A glutamate in a surface loop stands out in this site on the bacterial large ribosomal subunit protein bL17, its negative charge met by arginines from both chains of an antibody Fv. Nothing here comes from an assay: every structure and every effect on binding is a model's prediction.

Target: MKHQKNFKRLNMAGPLRMAVLRNQVISLIMNGSLTTTKARAKEARRFAERLVTLARGGNEMTLRRRAKALLPYKEEALVKLFKEIAPRYIERPGGYTRVLLLGRRMSDTAEMARIEWV

Starting antibody: VH: QVQLQQSGPRLVRPSQTLSLTCAISGDSVSSSNNIWSWIRQSPSRGLEWLGRTIYYGTWQNDYAVSVKSRITVNPDTSRNQFTLQLNSVTPEDTALYYCARIHRIGGKSWQGFDYWGQGTLVTVSS VL: QSALTQPASVSGSPGQSITISCTGTSSDVESMNYASWYQQHPDKAPKVLLYEVSKRPSGVSSRFSGSKSGNTASLTISGLQAEDQADYHCSSLASPGIRVFGGGTKLTVL

The two are predicted to dock like this:
């Protein structure tokens, strides 16, 4: 399997970047939306949609183990992913989230966005 | 061959609960490849999707906003059937009620409402 | 009122082609990728003609075809026959787990 990593630079160390990404996706699962920079919203979208694609395959032990490997420390988020979020998208094979552009932040002119479930 | 057989009362008084049953043969209500739905039809509103249930590790239900406060769809695996309960009915709930299936083939593609029950005309009046 | 808009009626003569439109809102154009079409004769349950815009179930005539442009799905019936006189309904996803139907179109074969 080939992975192509043409991501915008996030200017963070790899382990810290993954920890931030996981926390953002947990927030999206738990709260239904997340406001962050455009670049972070797009990365969170890819990761969240990978999780939904995995979980919509069924609430089975094998799939739960694979999802836990991706989000290892928040059981409540995994439960919500499998029992509430994924079942709504079983008829829709992709596009589970939308990214809404919110304009630039005054402090550093970063492009801001909100990601939410469709 | 899959067959959906409906049963239930044809006359219901206002404020009472409408209950309909859809018995399934040739398939399983608990298959994760099936979505089980209730749809009604009236001259004023045409076809109206009411709600659905699916077994996906657990039972998952979704309901139309217009009836969400009054509707329940219940699977019954021991009888291989599912039911519609609609509480607090009014004459505006008078309609021809259908149960219907959406089926997934090969785990990939959901094929619209491919099997329908025969329909049950329910009149709500005093 | 329905979230999917269909014409109330259309008519055609035997041998002609006719097209029935089904327009959703513009807020989720991707939901129309899951449009489905149903034929309903009097006193009968609807019968699926198309799903996912243009896919035909086994046993449905190739005279029925479908297409989509933006938030509008279309059913085309070619080589119109007397037996095609019926009501035609479209359906699509509205939101996660939620489906909707159009108002229906009565086809008269002249």
């Amino acid at each position: 399997m080939k992975h192509q990593k043409n991501f915008k630079r996030l200017n963070m160390a790899g382990p810290l970047r993954m920890a931030v990404l996981r926390n953002q996706v947990i927030s999206l699962i738990m709260n239904g939306s997340l406001t962050t920079t455009k670049a972070r919203a797009k990365e969170a979208r890819r990761f969240a949609e990978r999780l939904v694609t995995l979980a919509r395959g069924g609430n089975e032990m094998t799939l739960r183990r694979r999802a836990k490997a991706l989000l290892p420390y928040k059981e409540e988020a995994l439960v919500k992913l499998f029992k509430e979020i994924a079942p709504r998208y079983i008829e829709r094979p992709g596009g589970y989230t939308r990214v809404l552009l919110l304009g630039r932040r005054m402090s550093d002119t970063a492009e801001m966005a909100r990601i939410e479930w469709v | 061959q899959v067959q959906l057989q409906q049963s239930g009362p044809r006359l219901v008084r206002p404020s009472q609960t409408l209950s309909l049953t859809c018995a399934i043969s040739g398939d399983s209500v608990s298959s994760s490849n099936n979505i089980w739905s209730w749809i009604r039809q009236s001259p004023s509103r045409g076809l109206e999707w009411l709600g659905r249930t699916i077994y996906y590790g657990t039972w998952q239900n979704d309901y139309a906003v217009s009836v969400k406060s009054r509707i329940t769809v219940n699977p019954d695996t021991s009888r291989n059937q599912f039911t519609l309960q609609l509480n607090s009915v009014t004459p505006e709930d008078t309609a021809l009620y259908y149960c219907a299936r959406i089926h997934r083939i090969g785990g990939k593609s959901w094929q619209g409402f491919d099997y329908w029950g025969q329909g049950t005309l329910v009149t709500v009046s005093s | 009122q329905s979230a999917l808009t269909q014409p109330a009626s259309v008519s055609g003569s035997p041998g002609q082609s006719i097209t029935i439109s089904c327009t959703g809102t513009s807020s989720d154009v991707e939901s129309m990728n899951y449009a489905s079409w149903y034929q309903q004769h009097p006193d009968k349950a609807p019968k699926v003609l198309l799903y996912e815009v243009s896919k035909r179930p086994s046993g449905v005539s190739s005279r029925f075809s479908g297409s989509k442009s933006g938030n509008t799905a279309s059913l085309t019936i070619s080589g119109l026959q007397a037996e095609d006189q019926a009501d035609y309904h479209c359906s699509s996803l509205a939101s996660p787990g939620i489906r909707v139907f159009g108002g229906g179109t009565k086809l008269t074969v002249l």

Numbering runs sequentially along each chain. That glutamate, target E91, forms salt bridges with heavy R52 and light R99, while its neighbour, target R92, pairs with light D28 and E30. Each variant makes one substitution in the best design so far.

## Heavy I54->F

Q: Heavy I54, in CDR-H2, rests against target I90. Is complex formation predicted to be favoured or disfavoured by I54->F?

A: Favoured, and the substitution is kept. Phenylalanine retains target I90 and also reaches P87, while heavy Y56 gains contact with target N59 and a hydrogen bond to the A55 backbone. The broader ring probably covers this nonpolar patch more fully.

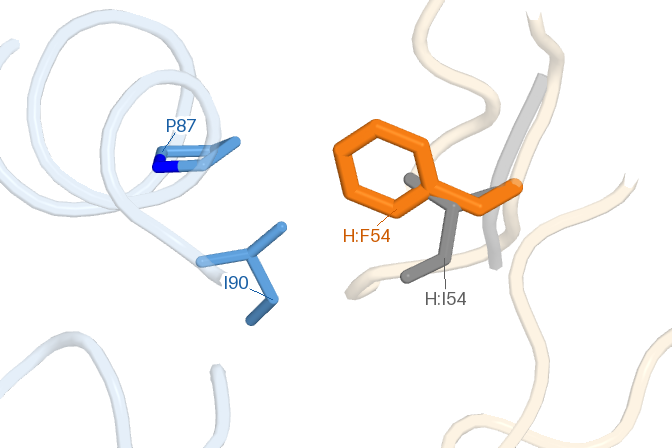
Heavy I54->F beside target P87 and I90, with the old side chain gray, the new one orange and target residues blue. These views use one predicted model apiece and draw its polar contacts as dashes; the description keeps to bonds found in a majority of the models.

## Heavy I35->Y

Q: Heavy I35, in CDR-H1, lies against target E91. Should we expect tighter or looser binding after I35->Y?

A: Much looser, by prediction, so isoleucine stays. The variant has no reliable modelled arrangement from which to read contacts. One possibility is that tyrosine is too bulky for the space beside the glutamate.

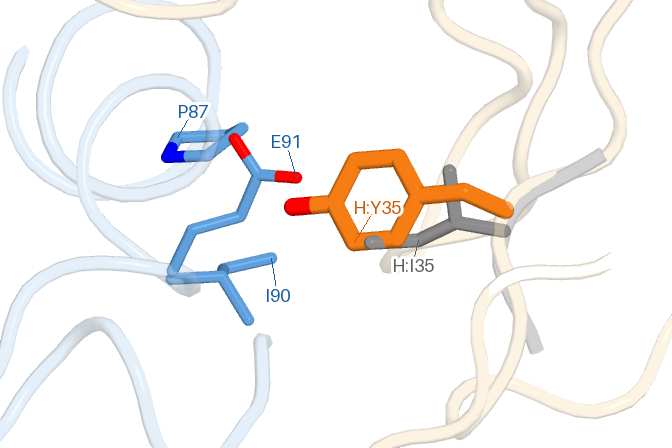
Heavy I35->Y with target P87, I90 and E91.

## Heavy I102->T

Q: Heavy I102, in CDR-H3, only grazes target E91. If you tried I102->T, what outcome for binding would you anticipate?

A: Essentially no predicted change, and it is not adopted. Threonine grazes the glutamate too, and heavy Y56 loses contact with target N59. Such a marginal side chain apparently contributes little either way.

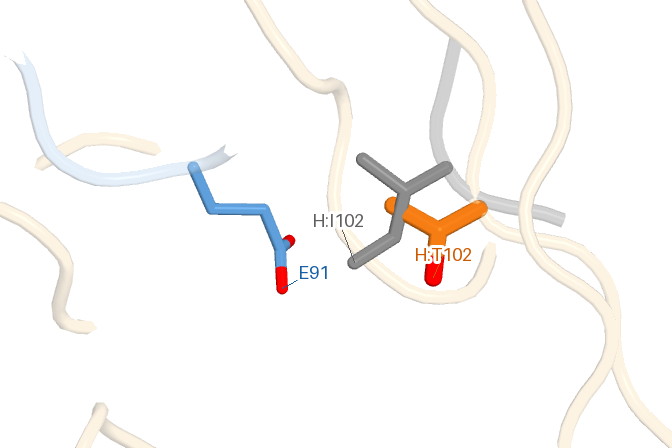
Heavy I102->T near target E91.

## Light V29->P

Q: Light V29, in CDR-L1, makes no consistent contact with the target. Does V29->P favour or disfavour the modelled complex?

A: Neither, so valine remains. Proline also stays clear of the target, and the loop seems to tolerate its stiffer backbone.

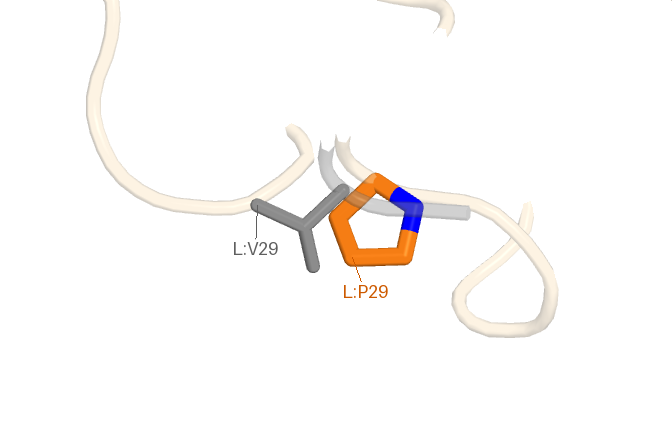
Light V29->P, with no target residue close enough to draw.

## Heavy T58->Q

Q: Heavy T58, in CDR-H2, just brushes target K83. Tighter or looser binding after T58->Q?

A: Neither, really, in the prediction, and threonine stays. The longer glutamine does settle against target K83, but leaning on a flexible lysine may be worth little. A new contact need not mean a better design.

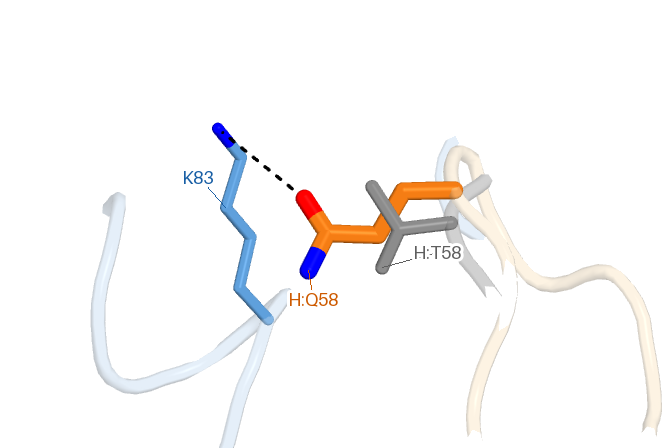
Heavy T58->Q beside target K83.

## Light L93->Y

Q: Light L93, in CDR-L3, sits against target E91. What would you anticipate for binding from L93->Y?

A: A predicted decline, so leucine is retained. Tyrosine keeps the contact and hydrogen-bonds to target E91; heavy Y56 and I102 also gain packing, against target A55 and E91 respectively. However, light D28 loses its salt bridge to target R92. Accommodating the ring may disturb this charged cluster more than the new contacts repay.

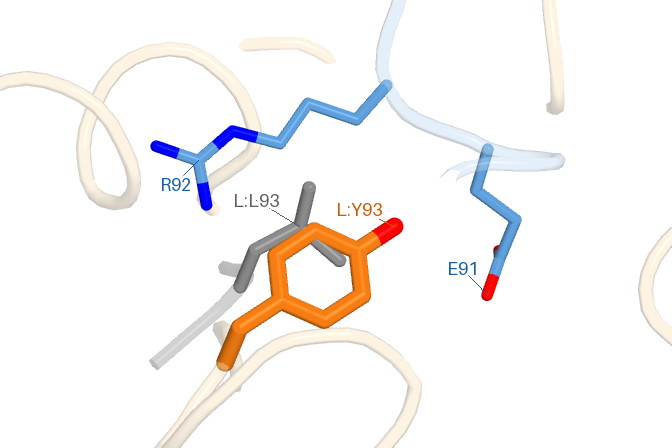
Light L93->Y with target E91 and R92.

## Light L93->K

Q: The same leucine, next to the negative charge of target E91, now becomes a positive lysine. Is complex formation favoured or disfavoured by light L93->K?

A: Disfavoured, the model predicts, and leucine stays. No trustworthy structure emerges, so any reason is tentative. The glutamate already has arginine partners, which could repel another positive charge. Together with the tyrosine variant, this suggests a preference for a compact, nonpolar side chain.

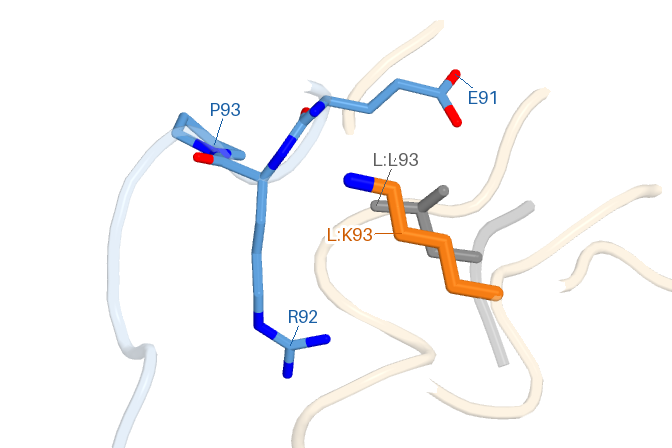
Light L93->K with target E91, R92 and P93.

## Heavy F54->V

Q: Heavy F54 spans target P87 and I90. Is binding expected to be tighter or looser after F54->V?

A: Looser, as modelled, so phenylalanine holds its place. Valine touches target I90 but not P87, and heavy Y56 trades contact with target N59 for G57. Both isoleucine and valine fall short of the proline, which supports the idea that the ring's reach matters.

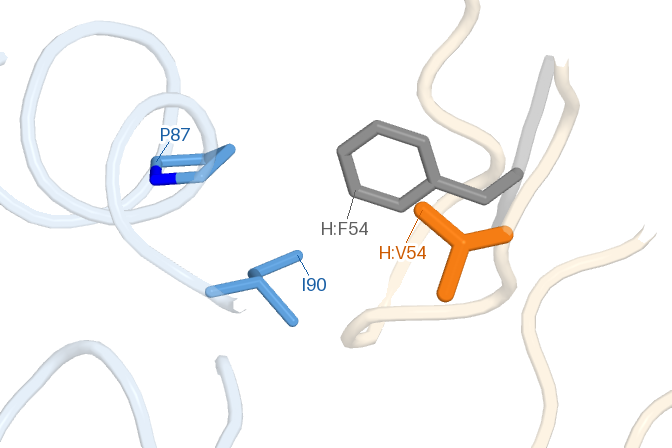
Heavy F54->V beside target P87 and I90.

## Heavy Y56->K

Q: Heavy Y56, in CDR-H2, hydrogen-bonds to the backbone of target A55, R56 and G58, and nestles against target R56, G58, N59, P87 and I90. If you tried Y56->K, how would you expect binding to respond?

A: With a steep predicted decline, so tyrosine stays. The model cannot place this variant with confidence. A flexible, charged lysine presumably cannot replace a residue that offers both a flat packing surface and a firmly positioned hydroxyl.

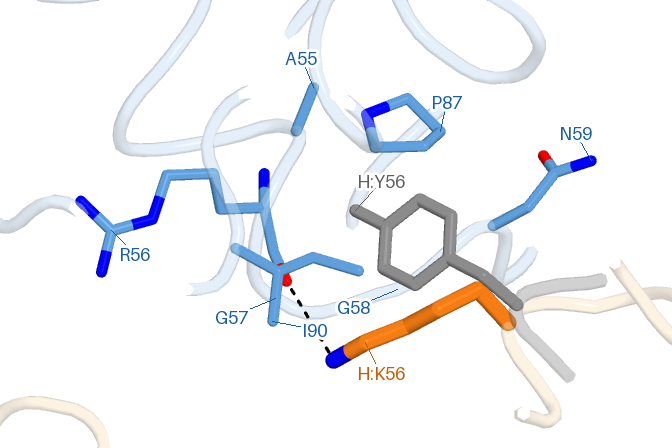
Heavy Y56->K among target A55, R56, G57, G58, N59, P87 and I90.

## Heavy Q60->Y

Q: Heavy Q60, also in CDR-H2, contacts target P87. Does Q60->Y favour or disfavour formation of the complex?

A: It is predicted to favour it, and this variant becomes the best design so far. Tyrosine lies against target K83 and P87 and hydrogen-bonds to the K83 backbone; elsewhere, light Y34 gains a hydrogen bond to the backbone of target G94. Since glutamine also bonds to target K83 in the starting design, the ring's broader packing may be what counts.

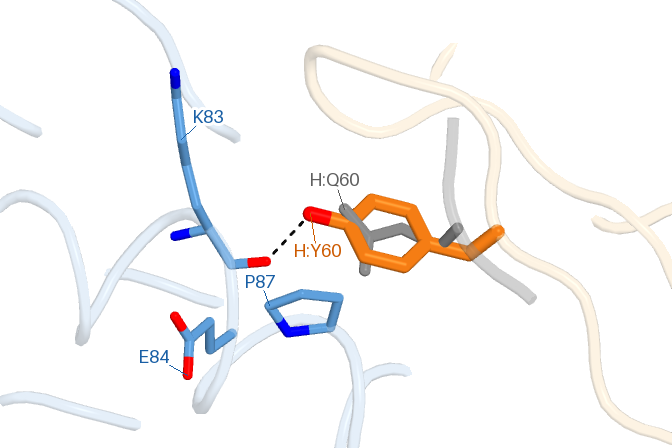
Heavy Q60->Y with target K83, E84 and P87.

## Light G97->T

Q: Light G97, in CDR-L3, scarcely reaches target R88. Tighter or looser binding after G97->T?

A: Tighter, by prediction, and threonine is carried forward. It presses against target R88, probably filling space that glycine, having no side chain, leaves empty.

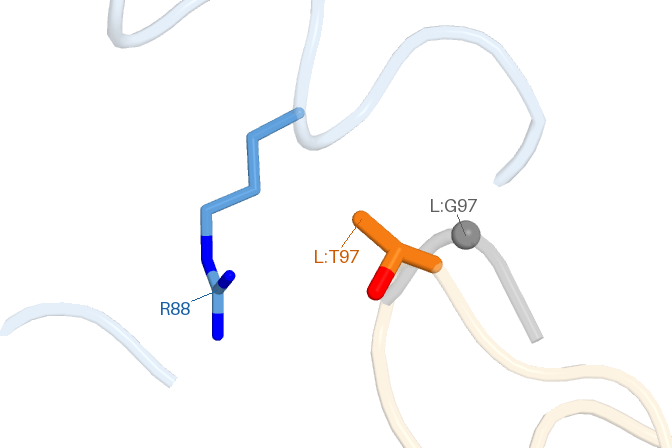
Light G97->T beside target R88.

## Light T97->M

Q: Light T97 now rests on target R88. What outcome for binding would you anticipate from lengthening it with T97->M?

A: Essentially no computed change, so threonine stays. Methionine meets the same arginine, and light P96 gains contact with target R92. Having a side chain here seems to help, while extra length adds little.

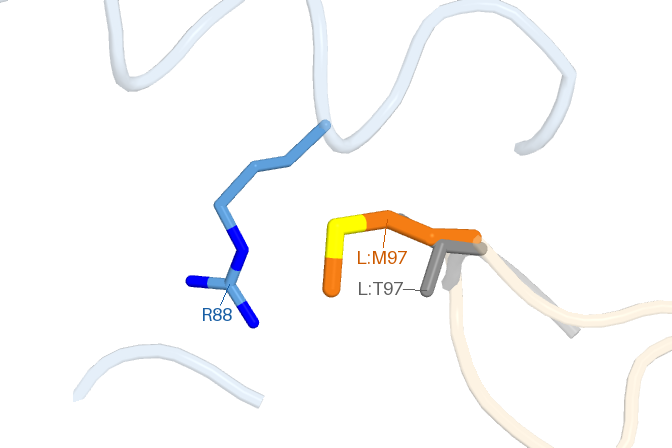
Light T97->M beside target R88.

## Light P96->Y

Q: Light P96, in CDR-L3, fits against target R88, Y89 and V118. Is complex formation favoured or disfavoured by P96->Y?

A: Disfavoured in the model, and proline is kept. Tyrosine touches the same residues, but light Y34 loses its hydrogen bond to the backbone of target G94. Proline's small, rigid ring may hold the loop in a shape that suits this surface.

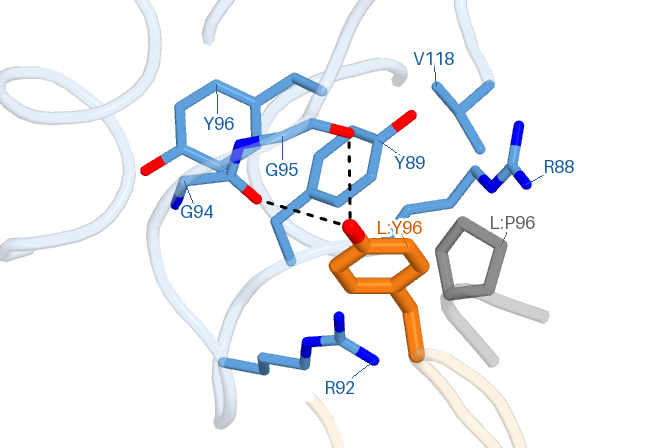
Light P96->Y among target residues including R88, Y89, R92, G94 and V118.

## Light P96->Q

Q: Light P96, still against target R88, Y89 and V118, is now exchanged for a flexible polar residue. Tighter or looser binding after P96->Q?

A: Looser, the prediction says, so proline remains. Glutamine keeps those neighbours, and heavy Y56 even gains hydrogen bonds to the backbone of target R56 and G58. The contacts do not explain the decline, though lost rigidity would fit both replacements.

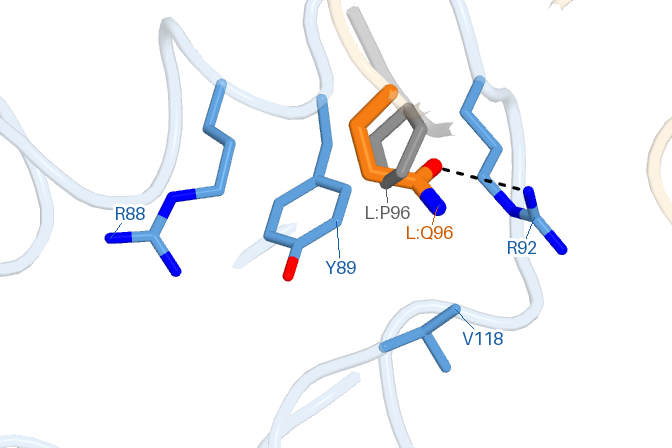
Light P96->Q with target R88, Y89, R92 and V118.

## Heavy W110->Q

Q: Heavy W110, in CDR-H3, covers target I90 and E91 and hydrogen-bonds to the I90 backbone. If you tried W110->Q, what would you anticipate for binding?

A: A predicted improvement, and the substitution is kept. Glutamine gives up target I90, stays against E91 and hydrogen-bonds to that residue's backbone. Heavy R52 now also packs against the glutamate, and heavy Y56 gains hydrogen bonds to the backbone of target R56 and G57. The smaller side chain may let the surrounding loops settle closer.

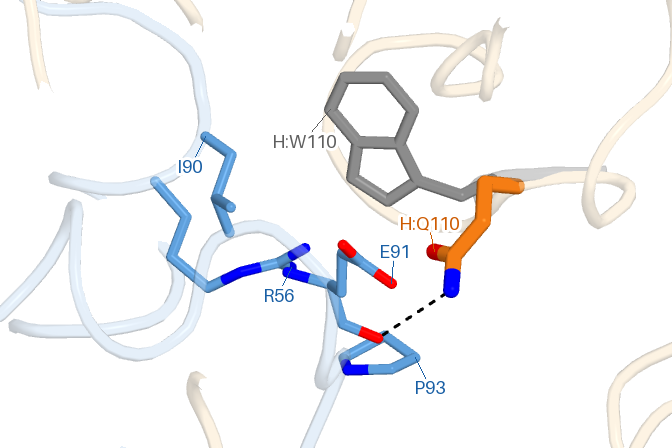
Heavy W110->Q with target R56, I90, E91 and P93.

## What this target wants

The best design overall carries heavy I54->F, Q60->Y and W110->Q with light G97->T, and is predicted to bind far better than the start.

Final antibody: VH: QVQLQQSGPRLVRPSQTLSLTCAISGDSVSSSNNIWSWIRQSPSRGLEWLGRTFYYGTWYNDYAVSVKSRITVNPDTSRNQFTLQLNSVTPEDTALYYCARIHRIGGKSQQGFDYWGQGTLVTVSS VL: QSALTQPASVSGSPGQSITISCTGTSSDVESMNYASWYQQHPDKAPKVLLYEVSKRPSGVSSRFSGSKSGNTASLTISGLQAEDQADYHCSSLASPTIRVFGGGTKLTVL

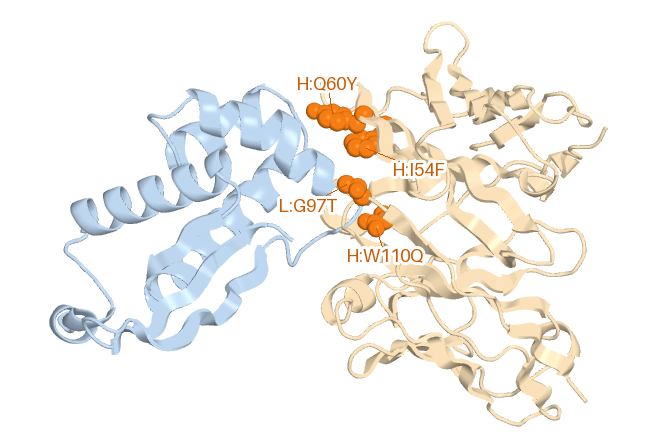
The whole final complex, with the target pale blue, the antibody pale orange and side chains that differ from the start as orange spheres.

The predictions favour matched charges on the target loop: heavy R52 and light R99 pair with target E91, and light E30 with target R92, although no variant tests these pairs directly. Around the glutamate, they favour moderately sized side chains, nonpolar at heavy I35 and light L93 and polar at heavy Q110.

They also favour aromatic rings in CDR-H2, with heavy F54 over target P87 and I90, heavy Y60 along target K83 and P87, and heavy Y56 bonded to the target backbone from A55 to G58. Beside target R88, they prefer proline at light 96 and a side chain at light 97, where threonine suffices.

The changes to avoid most are lysine at heavy 56 and tyrosine at heavy 35. A short side chain at heavy 54, bulk or positive charge at light 93, and tyrosine or glutamine at light 96 also weaken predicted binding. The substitutions tried at heavy 58, heavy 102 and light 29 make little difference.